Client: What surface does the binder cover? My target is a MIZ1 family protein from Nitrobacteraceae, possibly a single domain: MRTLIATKPFTYATRRLKAGDGFIVRSDKDSRVLVALGKAKAGVVKREMDGEDADLRSMRAEYERVLGKKPYHGWSSDQLLEKIVATQAGE

The starting nanobody is: EVQLVESGGGLVQTGGSLRLSCTASGSLLYFSNIGWYRQVPGTQYELVAGIDKNRLIVYEDSVKGRFTISRDNAKNTLYLQMNSLKPEDTGMYYCAGILRLSGAESWGQGTQVTVSS

Structure prediction before any mutation:
Amino acid sequence: MRTLIATKPFTYATRRLKAGDGFIVRSDKDSRVLVALGKAKAGVVKREMDGEDADLRSMRAEYERVLGKKPYHGWSSDQLLEKIVATQAGE
Amino acid sequence: EVQLVESGGGLVQTGGSLRLSCTASGSLLYFSNIGWYRQVPGTQYELVAGIDKNRLIVYEDSVKGRFTISRDNAKNTLYLQMNSLKPEDTGMYYCAGILRLSGAESWGQGTQVTVSS
């Protein structure tokens, strides 16, 4: 199992990566190709437990802190952030 | 438009430790990824360590086991604990990341780290 850090935008395994993103490659061949093309470099990737759930929980807490009300349960982290930013821009 | 301000750089002997801090004017939650970059003048910026919104943490091979990135969302602060420092770790260290909604980069002013032999 290999880990890389993206150095520019590109798509890998349906994930749209940006510079600075860490990701797991499926093969040594993919690792060598992406590094050779200048799209990624070697790096060690560690995942904190429950990362995606933790992001949503943190964003829901931030929404509640900023807007003073509970968020709708169906909103994604990005939808929550859009609403938070819209409120702060409207101050 | 989130501003980033680094602190904690300085001069330290080989084998020493430093802790860098990066405080955001807004929330760290606004970034799709954020991390520490370093540069020796005249060279490209190199990612040292980063963390993304899903808490995936990455380290450059040369710093793994010595540096630890962490964040405190309540204080809007990103940290880099640097242990077992070597002269080759010398450089200007920047806090930088990509904002979730716009895709824009945000960079701090940098803090100098100098490791003497």

Consultant: The modelled site spans strands and loops in the target's first half and largely acidic helices in its second. Structures and outcomes here are all computed, with nothing measured. Numbering runs sequentially along each chain, without an antibody scheme. Mutations are always the binder's, and their contact partners the target's.

Client: What does Lys53His+Leu56Thr+Tyr59Glu+Ile98His do, in CDR2 and CDR3?

Consultant: The starting design has no reliable placement, so the old residues have no assignable contacts. With these mutations, predicted binding is much stronger, and this becomes the incumbent. His53 rests against target Asp55, Thr56 against Arg47, and His98 against Lys18 and Ala19. Glu59 forms a backbone hydrogen bond with Val44 and a salt bridge with Lys46. That pairing may help position CDR2, but the four mutations share the credit.

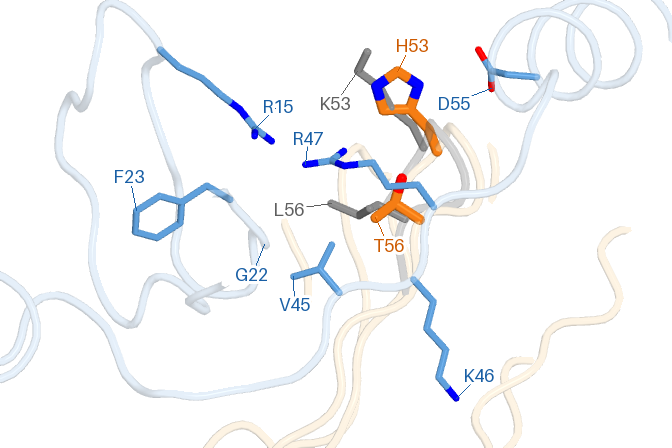
Leu56Thr and Lys53His near target Arg47 and Asp55, with old side chains gray, new ones orange and target residues blue. The close-ups each come from a single predicted structure, whose polar contacts are dashed; a bond that most other predictions lack is treated as absent in the text.

Client: And His53Tyr+Thr56Arg+Glu59Tyr+His98Thr?

Consultant: This replaces the residues that just met target Asp55, Arg47, Val44, Lys46, Lys18 and Ala19. It scores far below the incumbent, with no dependable pose. Arginine beside target Arg47 could be repelled, and tyrosine cannot keep the Lys46 salt bridge.

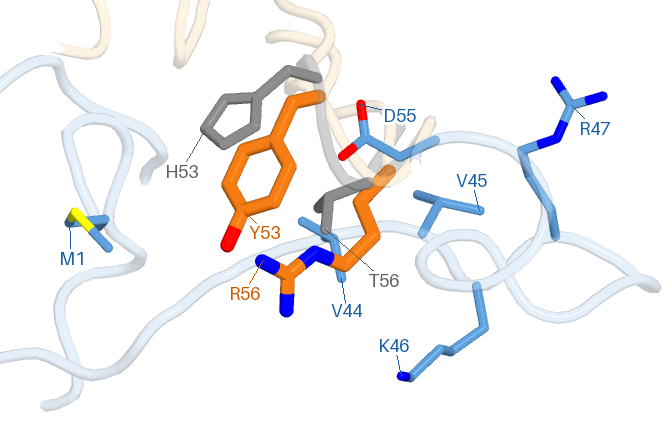
Thr56Arg and His53Tyr near target Lys46, Arg47 and Asp55.

Client: What about Ser27Gly+Leu29Pro+Val58Pro+His98Ser?

Consultant: In CDR1, Ser27 grazes target Glu62, and Leu29 lies against Ser58, Met59 and Glu62. Val58 contacts Ile5 and Val45, while His98 meets Lys18 and Ala19. The modelled interface deteriorates sharply, leaving no trustworthy placement. Proline restricts the backbone and lacks an amide hydrogen, so it may distort CDR1 or the CDR2 strand.

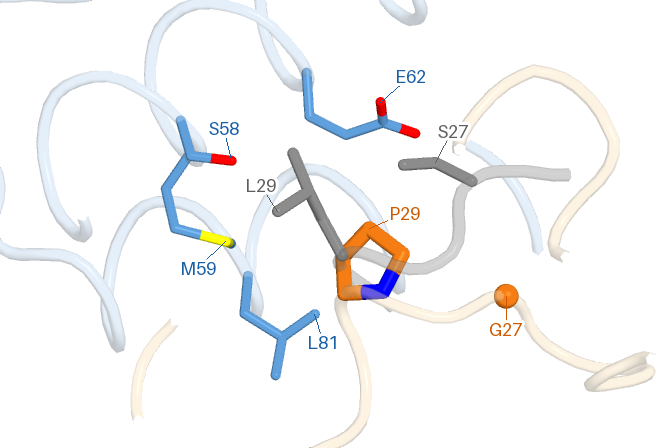
Leu29Pro and Ser27Gly near target Ser58, Met59 and Glu62.

Client: How does Arg55Pro+Leu101His fare?

Consultant: Arg55 lies along target Glu48 and Ala54, hydrogen bonding to Ala54's backbone and to Ser58. Leu101, in CDR3, covers Leu81, Glu82 and Val85. The pair is predicted to destabilize the complex severely, and no clear pose emerges. Proline cannot supply those hydrogen bonds, and histidine probably suits the greasy patch less well.

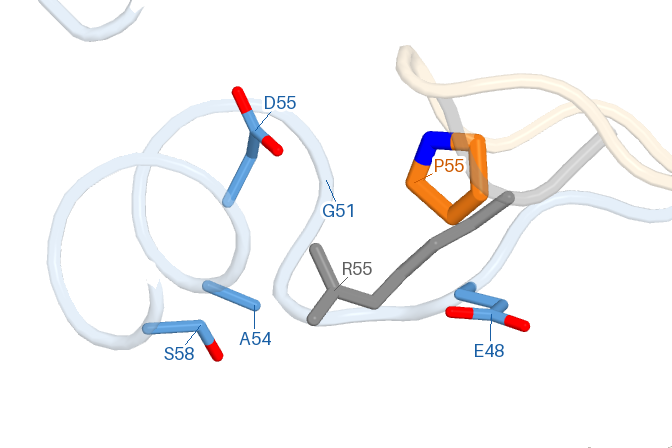
Arg55Pro near target Glu48, Ala54 and Ser58.

Client: What happens with Ser27Leu+Asn54Leu?

Consultant: Ser27 only brushes target Glu62, and Asn54 sits against Glu52. Predicted binding is much weaker, with no settled placement. Leucines may be poor neighbours for these carboxylates, though such modest contacts hardly explain so large a loss.

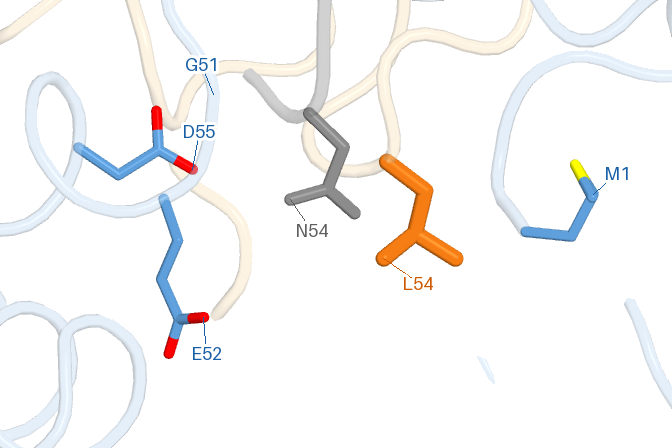
Asn54Leu near target Gly51, Glu52 and Asp55.

Client: And just His53Tyr+Glu59Tyr?

Consultant: His53 touches target Asp55, and Glu59 engages Val44 and Lys46. This step falls far below the incumbent, again without a credible pose. The two tyrosines therefore suffice to lose the placement, even with Thr56 and His98 retained. Bulk or lost charge could be responsible.

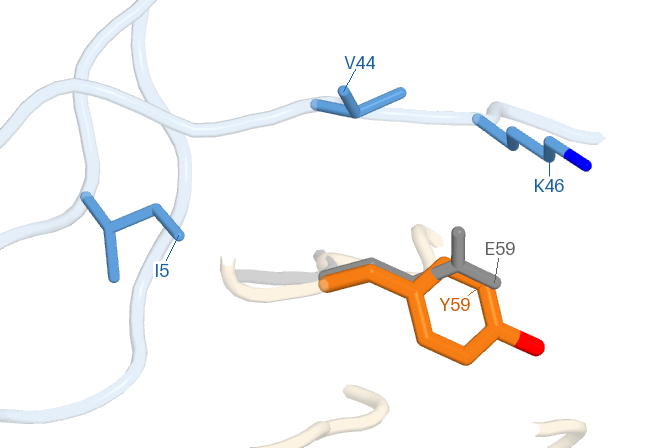
Glu59Tyr near target Ile5, Val44 and Lys46.

Client: What of Asn54Tyr+Ile57Gln?

Consultant: Asn54 contacts target Glu52, and Ile57 pairs backbone to backbone with Lys46. The modelled interface improves, giving a new incumbent. Tyr54 spreads across Gly51, Glu52 and Asp55, and Gln57 keeps the backbone bond. Binder Glu59 now leans on Val44 and gives up its Lys46 salt bridge, so that bridge appears dispensable. The ring's wider coverage may help, though its effect is not isolated.

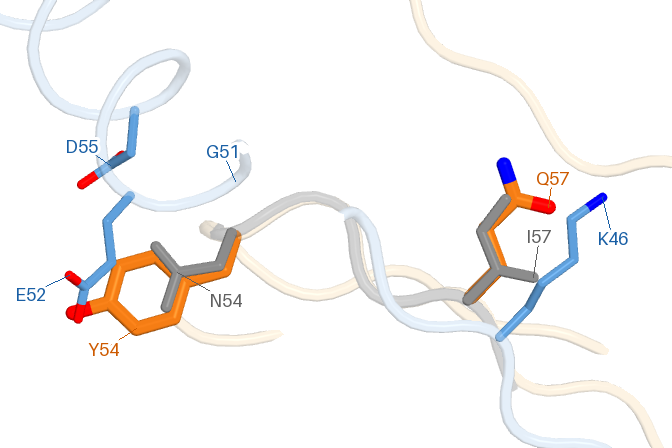
Asn54Tyr and Ile57Gln near target Lys46, Gly51, Glu52 and Asp55.

Client: How about Leu29Ile+Leu101Tyr?

Consultant: Leu29 sits on target Ser58, Met59 and Glu62, and Leu101 on Leu81, Glu82 and Val85. The combination is predicted to impair binding greatly. Ile29 keeps those partners and adds Asp55, while Tyr101 loses Glu82. CDR2 contacts rearrange too: binder His53 and Tyr54 leave Asp55, and Arg55 leaves Glu48, although His53 gains a backbone bond to Ala54 and Tyr54 reaches Asp53. The changed shapes may unsettle the fit against the helices.

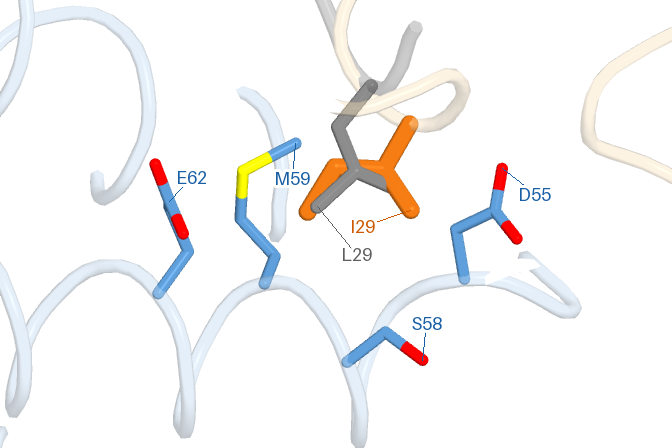
Leu29Ile near target Asp55, Ser58, Met59 and Glu62.

Client: And Leu29Ile+Asn33Leu+Arg100Lys+Leu101Thr?

Consultant: Besides both leucines' helix contacts, this touches Asn33, which hydrogen bonds to target Asp21 and Ala19's backbone. Arg100 forms salt bridges with Asp55 and Asp78, hydrogen bonds to Ser77 and lies against Leu81. The design scores far lower and has no reliable pose. Leucine cannot reproduce asparagine's hydrogen bonds, and lysine probably cannot serve as many partners as arginine's broad tip.

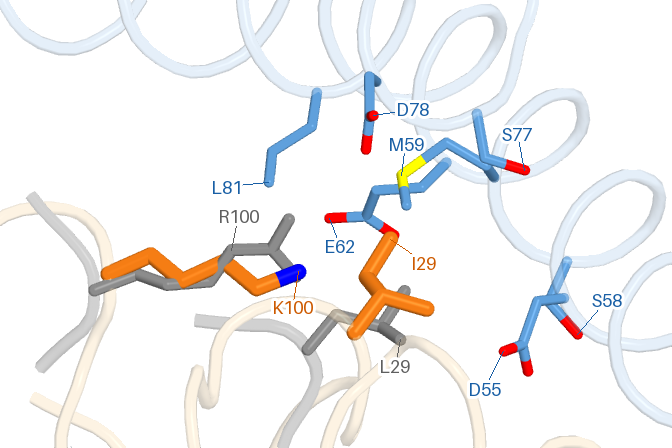
Arg100Lys and Leu29Ile near target Asp55, Met59, Ser77 and Asp78.

Client: What does Asn33Glu+Tyr54Asn+Gln57Ile+His98Ile give?

Consultant: Asn33 holds target Ala19 and Asp21, Tyr54 covers Gly51, Glu52 and Asp55, Gln57 pairs with Lys46, and His98 meets Lys18 and Ala19. Predicted binding is far weaker, and placement becomes uncertain. An earlier incumbent accommodates Asn54 and Ile57, so suspicion falls on losing His98 or putting glutamate beside acidic Asp21.

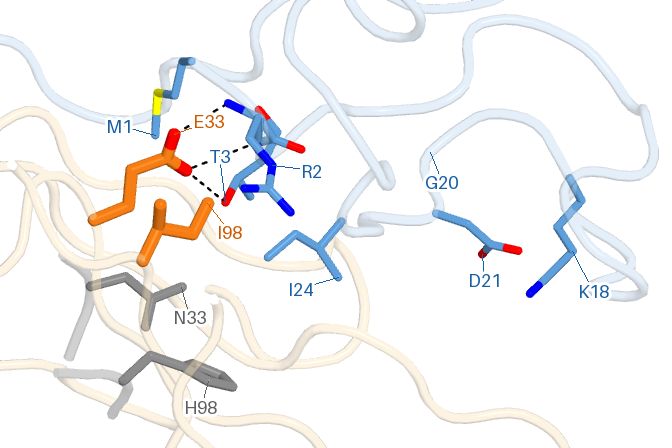
Asn33Glu and His98Ile near target Lys18, Gly20 and Asp21.

Client: What about Leu29Phe+Tyr30Phe+Asp52Glu+Gly103Gln?

Consultant: Leu29 lies against the helix carrying target Met59. Tyr30 hydrogen bonds to Glu62 and Gln88 and contacts Leu81 and Ile84. Binder Asp52 and Gly103 merely skim Arg15 and Lys18, respectively. The modelled interface deteriorates badly, with no convincing pose. Phe30 lacks tyrosine's hydrogen-bonding hydroxyl, and Phe29 may crowd the helix.

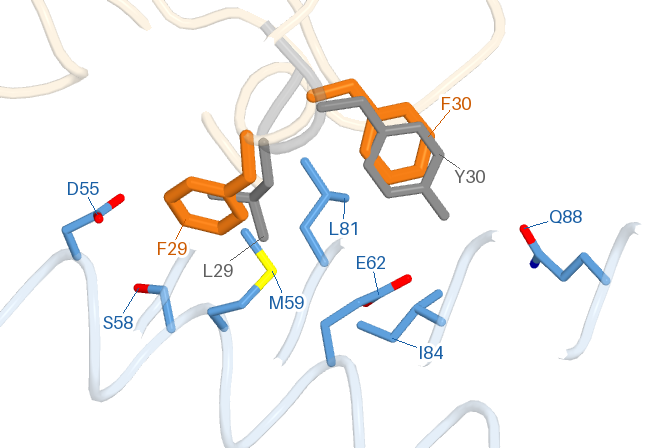
Leu29Phe and Tyr30Phe near target Met59, Glu62, Ile84 and Gln88.

Client: And Leu29Gly+Gln57Ile+Val58Ile?

Consultant: Leu29 covers target Ser58, Met59 and Glu62, Gln57 pairs with Lys46, and Val58 touches Ile5 and Val45. These mutations are predicted to destabilize the complex considerably. Gly29 retains only a faint contact with Met59. Ile57 keeps the backbone bond and Ile58 adds Gly20, while binder Glu59 loses its packing against Val44. Removing the side chain at 29 is a plausible cause.

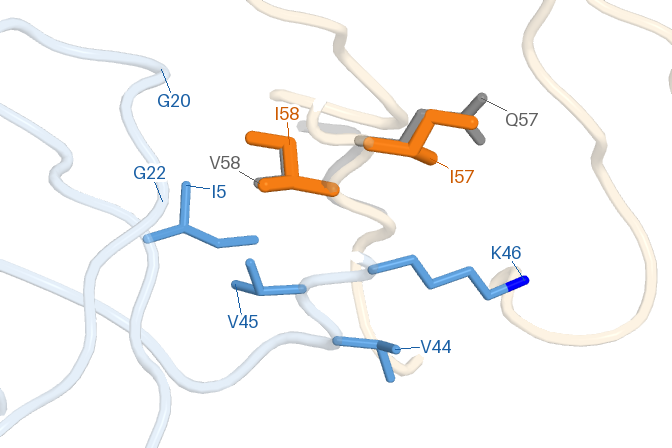
Val58Ile and Gln57Ile near target Ile5, Gly20, Val45 and Lys46.

Client: How does Arg55Ser+Gly103Trp do?

Consultant: Arg55 rests on target Glu48 and Ala54, and Gly103 just reaches Lys18. The result ranks far below the incumbent in predicted binding. Ser55 keeps only Glu48, and Trp103 presses on Lys18. Binder Leu29 loses Met59, and Asn33 its bond to Ala19. Serine removes positive charge near an acidic stretch, and tryptophan may nudge neighbouring loops aside.

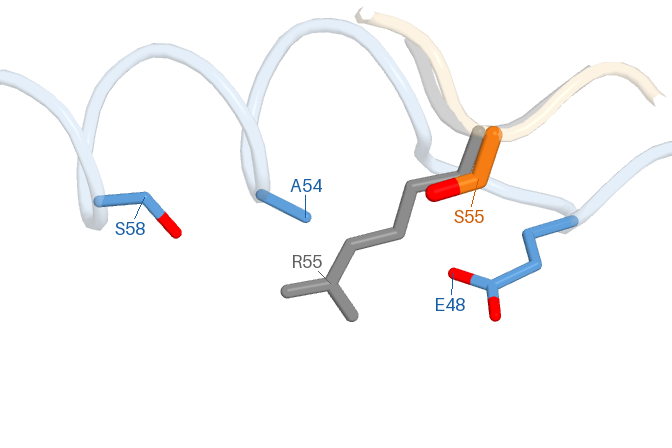
Arg55Ser near target Glu48, Ala54 and Ser58.

Client: What happens with Leu29Val+Tyr54Arg+Leu99Gln?

Consultant: Leu29 contacts target Ser58, Met59 and Glu62, Tyr54 covers Gly51, Glu52 and Asp55, and Leu99 has no consistent partner. This step is predicted to improve binding and becomes the incumbent. Val29 keeps the same partners, and Gln99 stays off the interface. Arg54 gives up Asp55 but retains Gly51 and forms a salt bridge with Glu52. Binder Tyr30 gains packing against Glu62, while Leu101 loses Glu82. Charge pairing is an appealing explanation, though all three mutations could contribute.

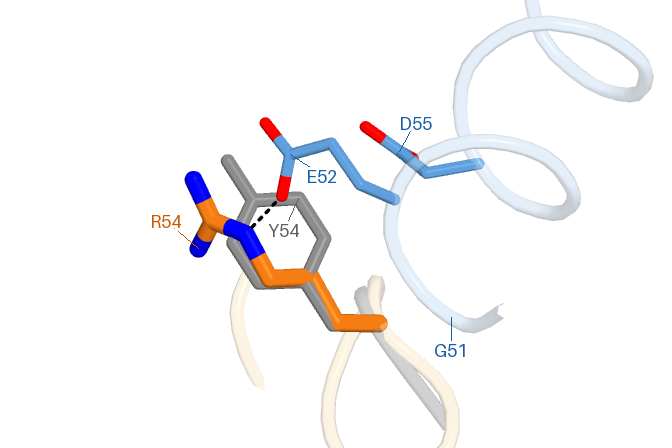
Tyr54Arg near target Gly51, Glu52 and Asp55.

Client: And His53Lys+Arg54Gly+Gln57Ile+Glu59Tyr?

Consultant: His53 meets target Asp55, Arg54 bridges to Glu52, and Gln57 and Glu59 pair with the backbone of Lys46 and Val44. Predicted binding is much weaker, and no firm pose remains. Glycine forfeits the salt bridge and may loosen the loop. Every design carrying Tyr59 lacks a reliable placement, though that mutation never comes alone.

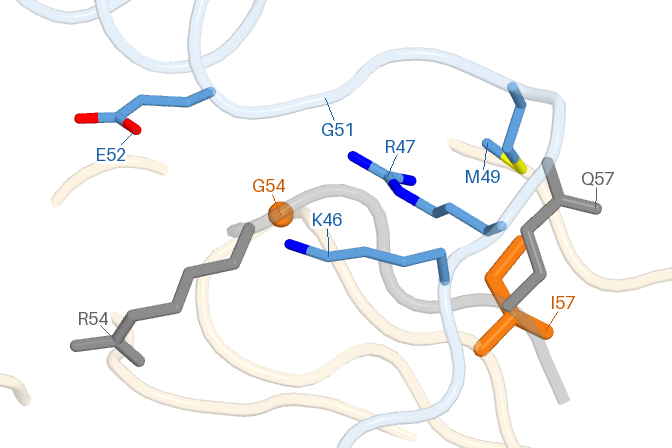
Arg54Gly and Gln57Ile near target Lys46, Gly51 and Glu52.

Client: What about Ser32Gly+Asn33Pro+Val58Thr+Gly103Asp?

Consultant: Ser32 and Gly103 lightly touch target Lys18, Asn33 bonds to Ala19 and Asp21, and Val58 contacts Ile5. The design scores far below the incumbent. The binder shifts, leaving Gly32, Pro33 and Asp103 without stable partners and Thr58 against Val45. Its Arg55 loses Ala54 and Ser58, and Thr56 loses Arg47, despite new contacts from Asn73 and Leu101. Losing Asn33's hydrogen bonds may let it slide.

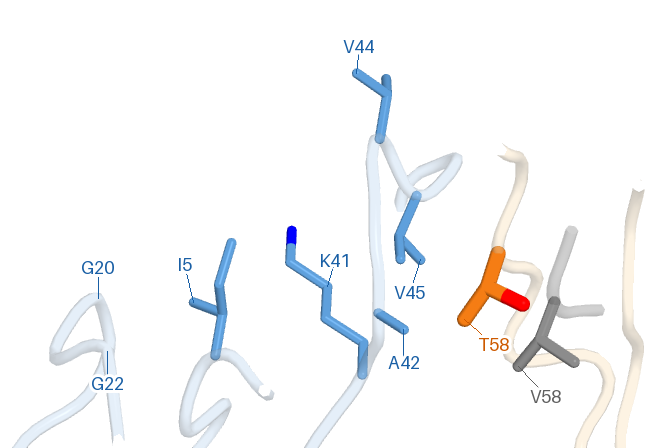
Val58Thr near target Ile5, Val44 and Val45.

Client: Which design comes out best overall?

Consultant: The incumbent from the Leu29Val+Tyr54Arg+Leu99Gln step: EVQLVESGGGLVQTGGSLRLSCTASGSLVYFSNIGWYRQVPGTQYELVAGIDHRRTQVEEDSVKGRFTISRDNAKNTLYLQMNSLKPEDTGMYYCAGHQRLSGAESWGQGTQVTVSS

Relative to the start, it carries Leu29Val+Lys53His+Asn54Arg+Leu56Thr+Ile57Gln+Tyr59Glu+Ile98His+Leu99Gln. Predicted binding is far stronger, with moderate confidence in the interface.

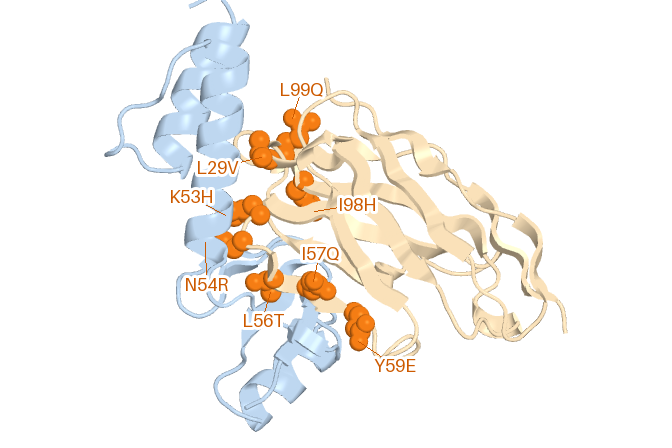
The whole final complex, with the target pale blue, the binder pale orange and side chains differing from the start as orange spheres.

Client: So what does this target want from a binder?

Consultant: The predictions favor arginines facing its acidic helices: binder position 100 between Asp55 and Asp78, 54 at Glu52, and 55 near Glu48 and Ser58. They favor valine or leucine at 29 against Met59, leucine at 101 over Leu81 and Val85, and tyrosine at 30 for hydrogen bonding to Glu62.

Along the target's strand, binder Gln57 and Glu59 pair with the backbone of Lys46 and Val44, with Thr56 beside Arg47 and Val58 on Ile5. Asn33 supplies hydrogen bonds to Ala19 and Asp21, and histidines at 53 and 98 meet Asp55 and Lys18. The framework contributes too, including a salt bridge from binder Glu60 to target Lys41.

The predictions disfavor prolines at these contacts, glycine at 29 or 54, tyrosines together at 53 and 59, and bulky residues at 103. Because every step combines mutations, each single-position preference remains an inference.